# Fitting a nanobody to a DUF1579 sheet

The site on this DUF1579 domain-containing protein from Planctomycetota poses a problem of mixed chemistry. Its strands expose greasy side chains among small polar ones and a glutamate, and a binder must cover the first while accommodating the rest. Every structure and binding outcome here is computed, not measured.

Target: MEVTPCLDCLSAPAGTWTGLRVNPVSGESFPMSVEIDDGGRQFIGTVQTDEITFWRFSGHVVDGADFTADERAEWESALGREVTADLLLIEFEPETKLEGHFIRGTFRACIEDDAMTGIQVDGEYQHEFSLLWQS

Starting nanobody: QVQLVESGGGLVQAGGSLRLSCAASGSVSGVLKRGWYRQAPGKQRELVAAILLNGRTFYADSVKGRFTISRDNAKNTVYLQMNSLKPGDTAVYYCNLIQLRDGELEDYWGQGTQVTVSS

Predicted complex (target, then binder):
């Protein structure tokens, strides 16, 4: 069974975003980067979560236009902002450790202008991150 | 480079209020985080409050409900409104700015402003 591409839907750009991830309890900040290899509605890439930790991830675009009220509330809480139908939302999960520490959980973010912002959900803890587009 | 200048410190009675300001000047771009830290004599510097690029805020447990961080991006200035002050809030308060410039994270600190809360 083949999946037909959605030609009029949002897709993620390829590229690299760099910035900070913040521990919500201590306020400690760590360097973070996300590189998306080829872009699209399904994508793979590399996430760095601190100075030494790098993982391959897989992810996909989430269509906020189709949210139920509960889904919208969940995403707006996660992002700390209103979710409009044209806001580019992504969700990705680490799959393969390249270096460093074990990490897990789901990364949820929006991409708007030159920023990628969101949260990493790891059980009952959430780390917030803010990244800016590189060149 | 970036320079940070704190203002608004001083002596205040317990229960009083102060508002700290921290203006950033110079090559300010790509700001990811603004924060306030404090250090009392003989103690380690501790986070008081922070505000991220997306506007999310963080507070130390000891100040939640009493202190509020805010920012004015047009003025490159961050504020700390401190209400219901206690003698335990006595410290030098430092502002912090982290930005991404030319692909590198840059971490800047102000000189500090003294806050003294008398009983």
């Amino acid at each position: 069974m083949e999946v037909t591409p959605c030609l009029d839907c949002l897709s993620a750009p390829a590229g690299t975003w760099t910035g900070l991830r913040v521990n919500p309890v201590s306020g400690e900040s760590f360097p973070m980067s996300v590189e998306i290899d080829d872009g699209g509605r399904q994508f793979i890439g590399t996430v760095q979560t601190d100075e030494i930790t790098f993982w391959r991830f897989s992810g996909h675009v989430v269509d906020g236009a189709d949210f139920t009220a509960d889904e919208r509330a969940e995403w707006e809480s996660a992002l700390g902002r209103e979710v409009t139908a044209d806001l580019l939302l992504i969700e990705f999960e680490p799959e393969t450790k390249l270096e460093g520490h074990f990490i897990r959980g789901t990364f949820r973010a929006c991409i708007e202008d030159d920023a990628m912002t969101g949260i990493q959900v790891d059980g009952e803890y959430q780390h917030e991150f803010s990244l800016l587009w590189q060149s | 480079q970036v320079q940070l200048v704190e203002s608004g410190g001083g002596l205040v009675q317990a229960g009083g209020s102060l508002r700290l300001s921290c203006a950033a000047s110079g090559s300010v771009s790509g700001v990811l985080k603004r924060g306030w830290y404090r250090q009392a004599p003989g103690k380690q510097r501790e986070l008081v409050a922070a505000i991220l690029l997306n506007g999310r805020t963080f507070y130390a447990d000891s100040v939640k409900g009493r202190f509020t961080i805010s920012r004015d991006n047009a003025k490159n200035t961050v504020y700390l409104q401190m209400n219901s002050l206690k003698p335990g809030d006595t410290a030098v308060y430092y502002c912090n700015l982290i930005q991404l410039r030319d692909g590198e994270l840059e971490d800047y600190w102000g000189q500090g402003t003294q806050v003294t809360v008398s009983s």

Numbering runs sequentially along each chain, without an antibody scheme. Each design mutates the reference, meaning the best nanobody so far.

## 1. K33A and G103S

In CDR1, Lys33 lies against target Leu20 and hydrogen-bonds to Ser29 and the Gly27 backbone. Gly103, in CDR3, grazes target Gln134. With K33A and G103S, the binder is predicted to bind far less tightly, and no reliable pose emerges. Alanine cannot make lysine's side-chain hydrogen bonds, a plausible cause, though G103S may contribute.

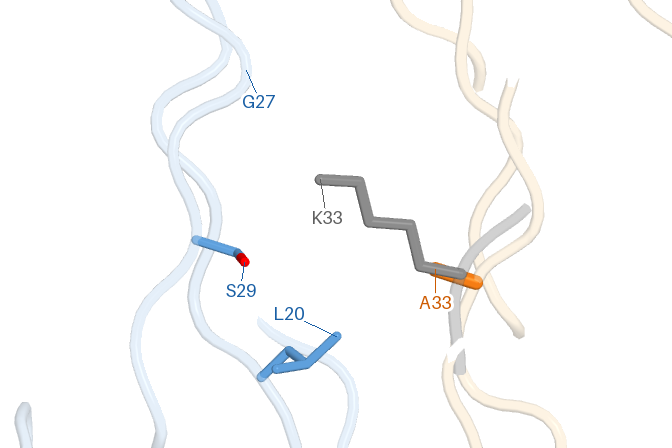
K33A beside target Leu20, Gly27 and Ser29, with the old side chain gray, the new one orange and target residues blue. The close-ups each come from a single predicted structure, whose polar contacts are dashed; the text follows the consensus of the predictions, so the two can differ.

## 2. K33L and L53M

K33L replaces the same lysine, while L53M alters a CDR2 leucine resting on target Ser130 and Leu132. What follows for predicted binding is impairment. Leu33 keeps the contact with target Leu20 but forms neither hydrogen bond, and Met53 adds target Ala115 and Leu131. The extra packing may not repay the lost polar contacts.

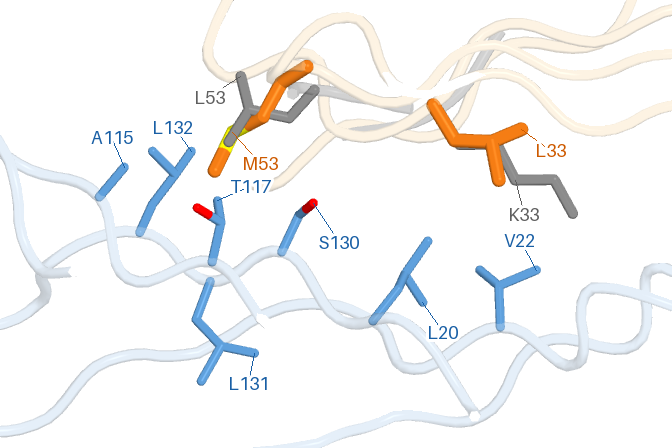
L53M and K33L near target Leu20, Ala115, Ser130 and Leu132.

## 3. L32Y and F58E

Leu32 of CDR1 covers target Gly19, Leu20 and Leu132, and Phe58 of CDR2 meets target Val22, Pro24 and Glu128. Together, L32Y and F58E may well leave predicted binding far weaker than the reference's. The model finds no dependable placement. Tyrosine may be too bulky, or the new glutamate may repel target Glu128.

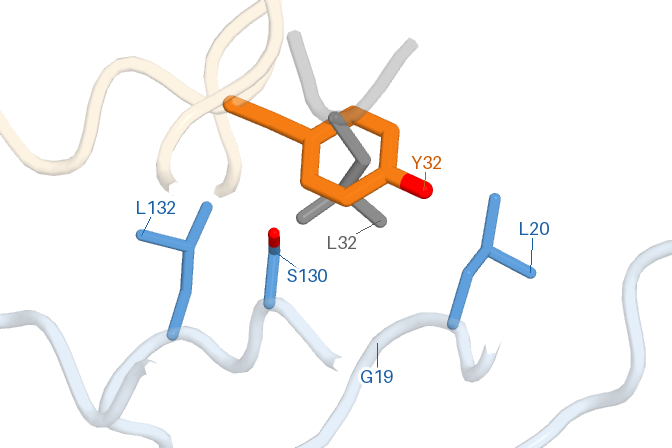
L32Y beside target Gly19, Leu20, Ser130 and Leu132.

## 4. L32M

Only Leu32 changes, over target Gly19, Leu20 and Leu132. The short version for L32M: worse predicted binding. Methionine still reaches both target leucines, but it and binder Leu105 both lose target Gly19. An unbranched, flexible chain seems to fill this spot less well, even though it is hydrophobic.

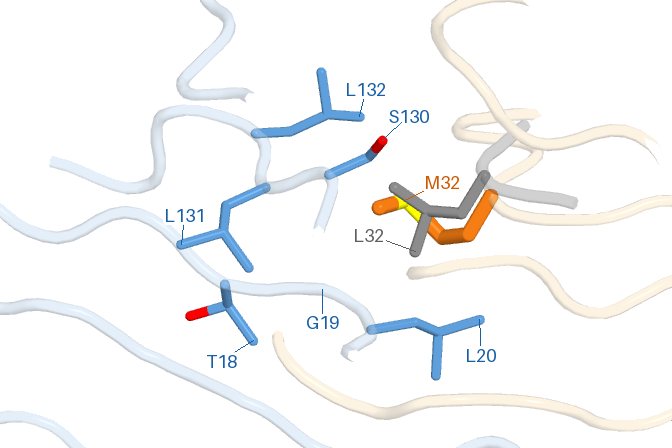
L32M over target Gly19, Leu20 and Leu132.

## 5. R56Q

Arg56, in CDR2, forms a salt bridge with target Glu128, touches Gly80 and hydrogen-bonds to the backbone of helical Ser77 and Ala78. With R56Q, the modelled binder appears to hold about as tightly. Glutamine retains only packing against target Glu128, which suggests that arginine's polar bonds bring little net gain, perhaps because water competes for them. The reference stands.

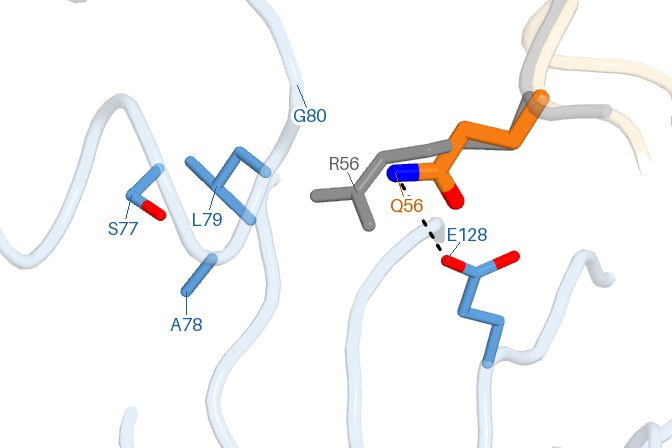
R56Q near target Ser77, Ala78, Gly80 and Glu128.

## 6. R56P and L105W

R56P removes that arginine's link to target Glu128 and the helix, and L105W enlarges a CDR3 leucine lying across target Gly19, Leu20 and Pro31. The computed consequence is severe impairment, with no trustworthy pose. Since glutamine is tolerated at 56, losing arginine is an unlikely explanation by itself. Proline may distort the loop, or tryptophan may crowd the sheet.

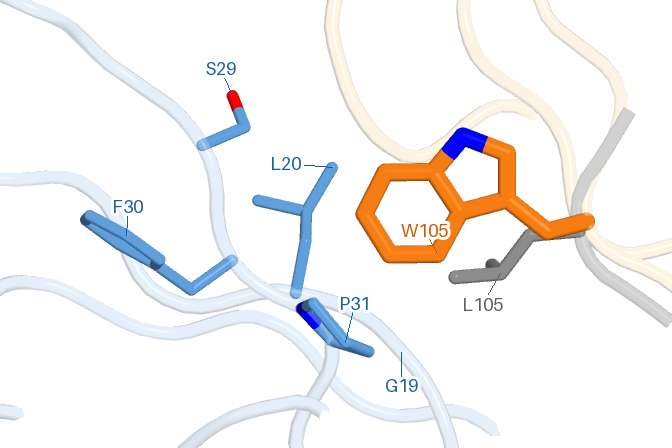
L105W beside target Gly19, Leu20 and Pro31.

## 7. L32R and N54H

Leu32 sits between target Leu20 and Leu132, while Asn54 of CDR2 touches target Thr117. The L32R and N54H variant is expected to bind much less tightly than the reference. Its position on the target is unresolved. Burying a charge among leucines would be costly, although histidine's share cannot be separated.

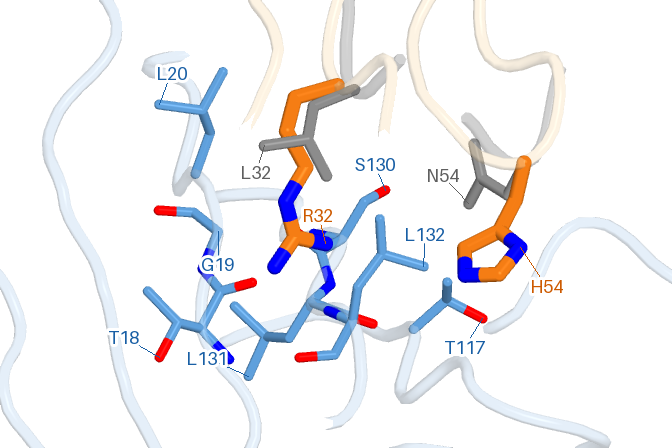
L32R and N54H, laid onto the earlier pose, near target Leu20, Thr117 and Leu132.

## 8. L32K and L53R

Binder Leu32 and Leu53 both contact target Leu132, with Leu53 also meeting Ser130. The short version for L32K with L53R: far worse predicted binding. No convincing complex forms in the model. Both mutations bring positive charge to a greasy patch, where shedding water is probably too expensive.

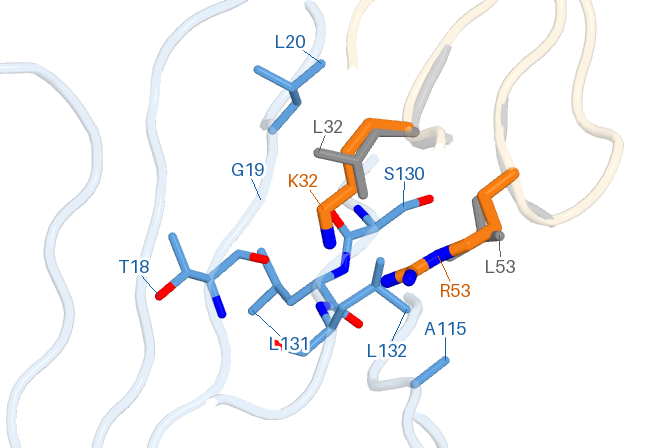
L32K and L53R, laid onto the earlier pose, near target Leu20, Ser130 and Leu132.

## 9. L32F and L100P

These mutations replace Leu32, over target Gly19, Leu20 and Leu132, and CDR3's Leu100, against target Thr18 and Gln134. With L32F and L100P, computed binding appears far weaker, and the pose is uncertain. A ring at 32 may not fit, as suspected for tyrosine, but proline could equally reshape CDR3.

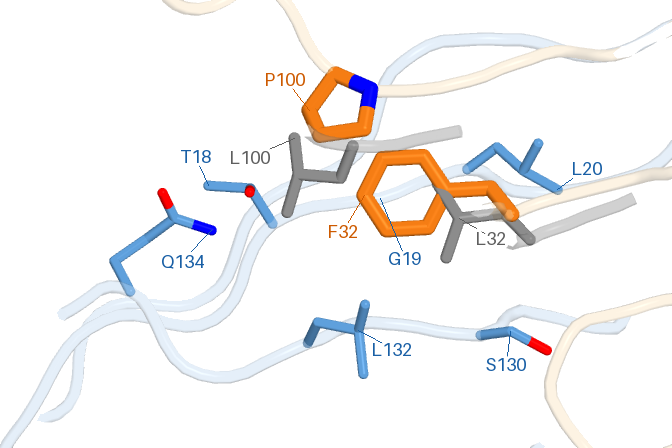
L32F and L100P near target Thr18, Leu20, Leu132 and Gln134.

## 10. R34T

Arg34, in CDR1, makes no lasting contact with the target. When R34T is introduced, what follows for predicted binding is essentially no net effect. Threonine also stays clear of the target, which probably explains the tolerance. The starting nanobody remains the reference.

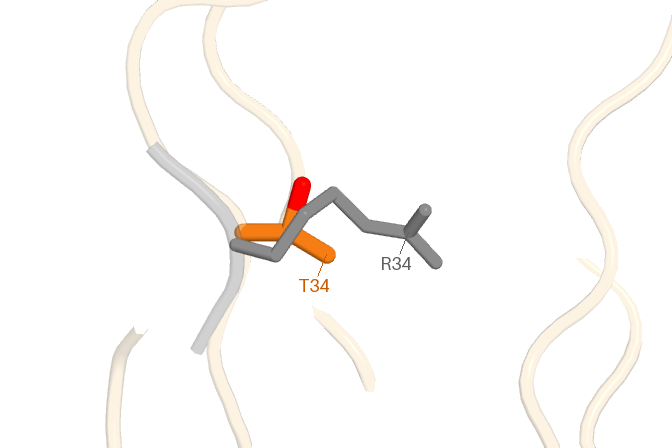
R34T, with no target residue close enough to be drawn.

## 11. G30N and G103K

Gly30 of CDR1 only brushes target Leu132, as Gly103 does target Gln134. The G30N and G103K variant may well bind more tightly, according to the prediction, and becomes the reference. Asn30 now rests against target Leu132, while Lys103 remains marginal. Binder Tyr37 gains a hydrogen bond to the target's Gly27 backbone and binder Leu47 reaches Ser26, though binder Leu105 leaves Leu20. Fuller coverage may help, but neither mutation can be credited alone.

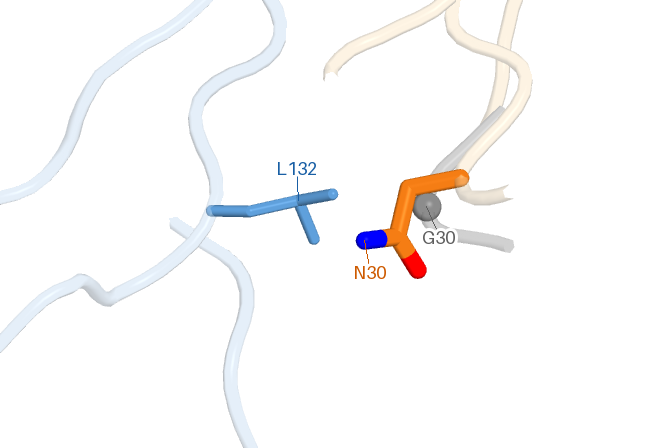
G30N beside target Leu132.

## 12. K33R

Lys33 still touches target Leu20 and hydrogen-bonds to Gly27 and Ser29. The short version for K33R: much worse predicted binding. Arginine preserves all these interactions. Nearby, binder Tyr37 and Leu47 lose their new contacts, and binder Phe58 shifts from target Pro24 toward Ser26 and Gly27. The contacts do not explain so large a drop.

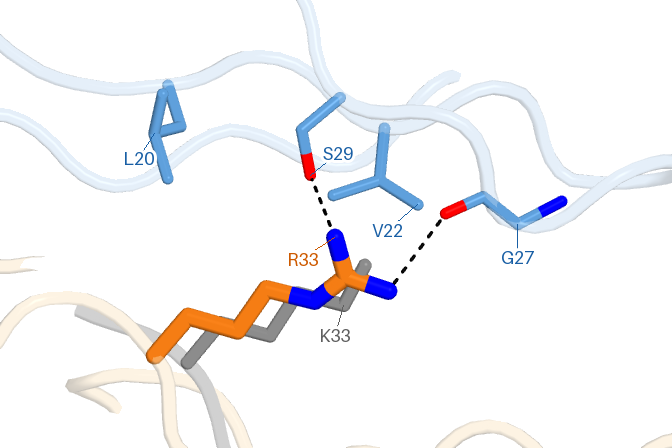
K33R near target Leu20, Val22, Gly27 and Ser29.

## 13. F58I and L100F

In this reference, Phe58 contacts target Pro24 and Glu128, and Leu100 contacts target Thr18 and Leu132. With F58I and L100F, the binder is predicted to bind less tightly. Ile58 trades target Glu128 for Val22, and Phe100 trades Leu132 for Gln134. Uncovering part of target Leu132 may hurt, though either mutation could be responsible.

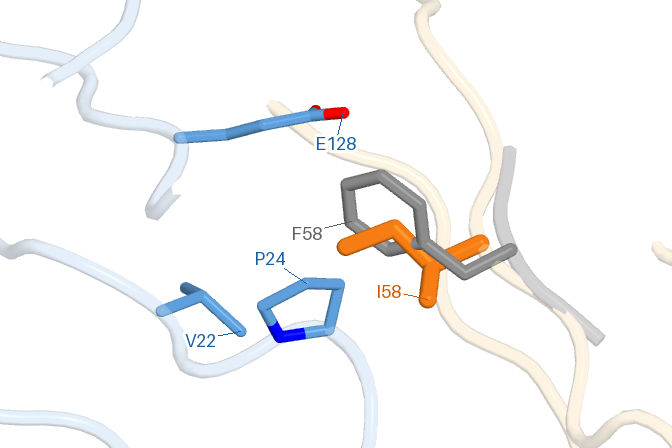
F58I beside target Val22, Pro24 and Glu128.

## 14. R56Y

Arg56 links target Glu128 with the backbone of Ser77 and Ala78. Changing it by R56Y impairs modelled binding. Tyrosine keeps only packing against target Glu128, and binder Tyr37 and Leu47 lose their contacts with target Gly27 and Ser26. Glutamine gave up the same polar bonds harmlessly in the earlier background, so the ring's bulk is a likelier cause.

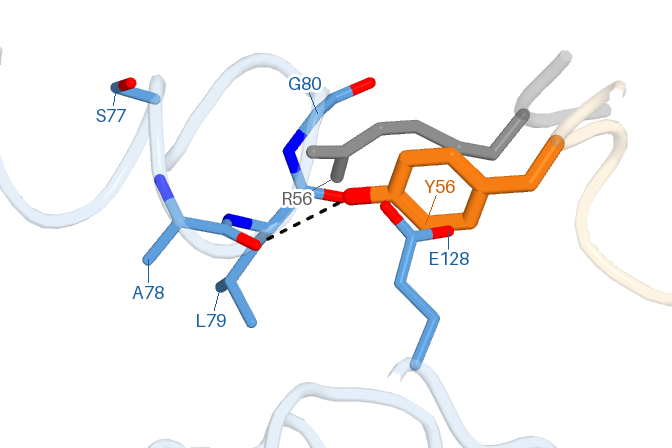
R56Y near target Ser77, Ala78 and Glu128.

## 15. L52F and D102G

Leu52, in CDR2, merely skims target Val22, Glu128 and Ser130, and CDR3's Asp102 has no stable target contact. Taken together, L52F and D102G are expected to bind more tightly than the reference, and both are carried forward. Phe52 settles onto target Val22, Gly102 grazes Gln134, and binder Phe58 gains Ser26 and Gly27. Binder Lys33 and Tyr37 both lose their hydrogen bonds to target Gly27. The ring may fill a gap, or glycine may relax CDR3.

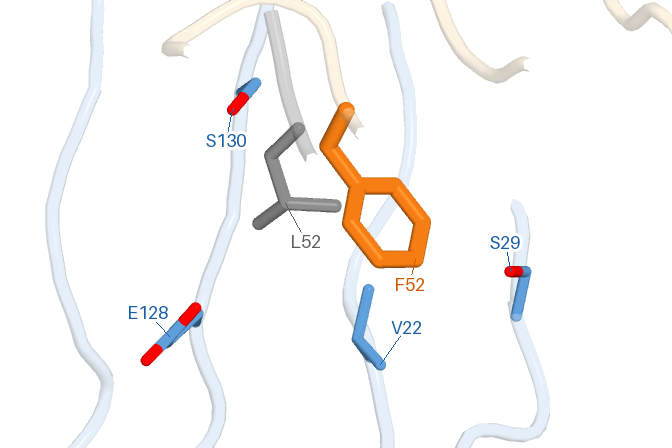
L52F near target Val22, Ser29, Glu128 and Ser130.

## 16. L32I and R56E

Leu32 covers target Gly19, Leu20 and Leu132, while Arg56 pairs with target Glu128 and now hydrogen-bonds to the Leu79 backbone. The short version for L32I with R56E: worse predicted binding. Ile32 keeps leucine's partners, and binder Leu105 regains target Gly19. Glu56, however, sits close to target Glu128, making charge repulsion the likely cause.

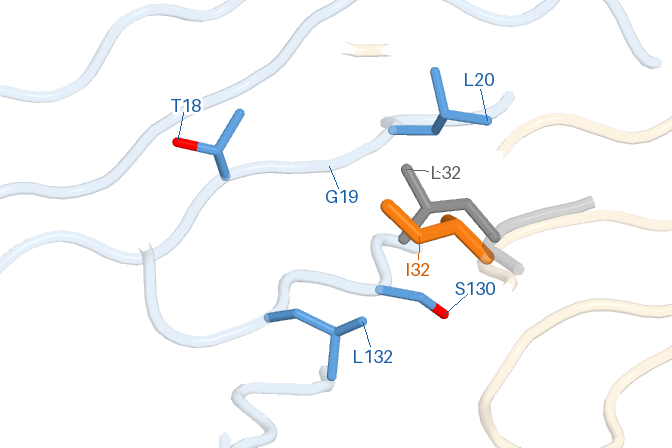
L32I beside target Gly19, Leu20 and Leu132.

## 17. L32I

Here Leu32, over target Gly19, Leu20 and Leu132, changes while Arg56 stays. With L32I alone, the modelled binder appears to bind more tightly and becomes the reference. Isoleucine adds target Ser130, while binder Leu53 gains Thr117, Leu100 gains Leu132 and Leu105 gains Gly19. Branching nearer the backbone may seat the neighbouring loops more closely. This result also points to R56E as the liability in design 16.

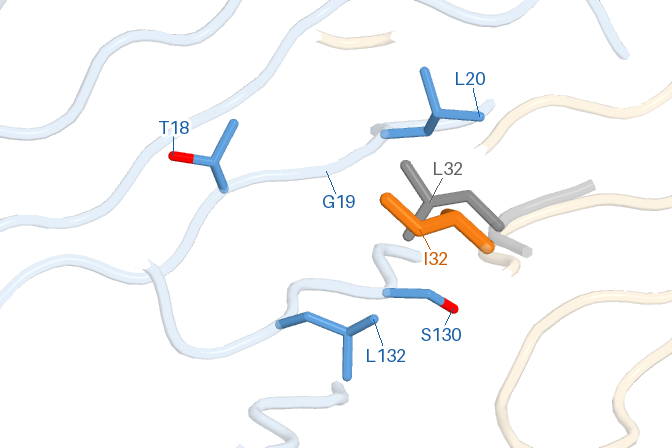
L32I against target Gly19, Leu20, Ser130 and Leu132.

## What the target wants

The best design is design 17, carrying G30N, L32I, L52F, D102G and G103K. It is predicted to bind far better than the start, with a confidently modelled interface.

Final nanobody: QVQLVESGGGLVQAGGSLRLSCAASGSVSNVIKRGWYRQAPGKQRELVAAIFLNGRTFYADSVKGRFTISRDNAKNTVYLQMNSLKPGDTAVYYCNLIQLRGKELEDYWGQGTQVTVSS

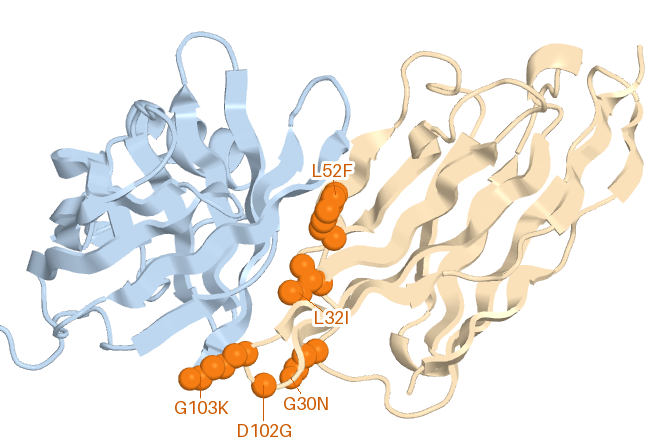
The final complex, with the target pale blue, the binder pale orange and side chains that differ from the start as orange spheres.

The predictions favor close hydrophobic coverage of target Gly19, Leu20 and Leu132. Binder position 32 is central and prefers a compact, branched side chain: isoleucine does best, then leucine, with methionine behind. Binder Leu53, Ile98, Leu100 and Leu105 extend that coverage, while Phe52 and Phe58 meet target Val22 and the Val25 to Gly27 stretch. Asn30, Gly102, Lys103 and Phe52 all arrive in favorable pairs, so their individual value is unknown.

Among polar positions, the predictions favor lysine at binder 33, lying on target Leu20 and hydrogen-bonding to Ser29; even arginine is a poor substitute. Binder 56, facing target Glu128, accepts arginine or, in the starting background, glutamine, but disfavors tyrosine and glutamate. Position 34 tolerates threonine. Aromatic or charged residues at 32, arginine at 53, glutamate at 58, tryptophan at 105 and proline at 56 or 100 are best avoided, although each appears only within a double mutant.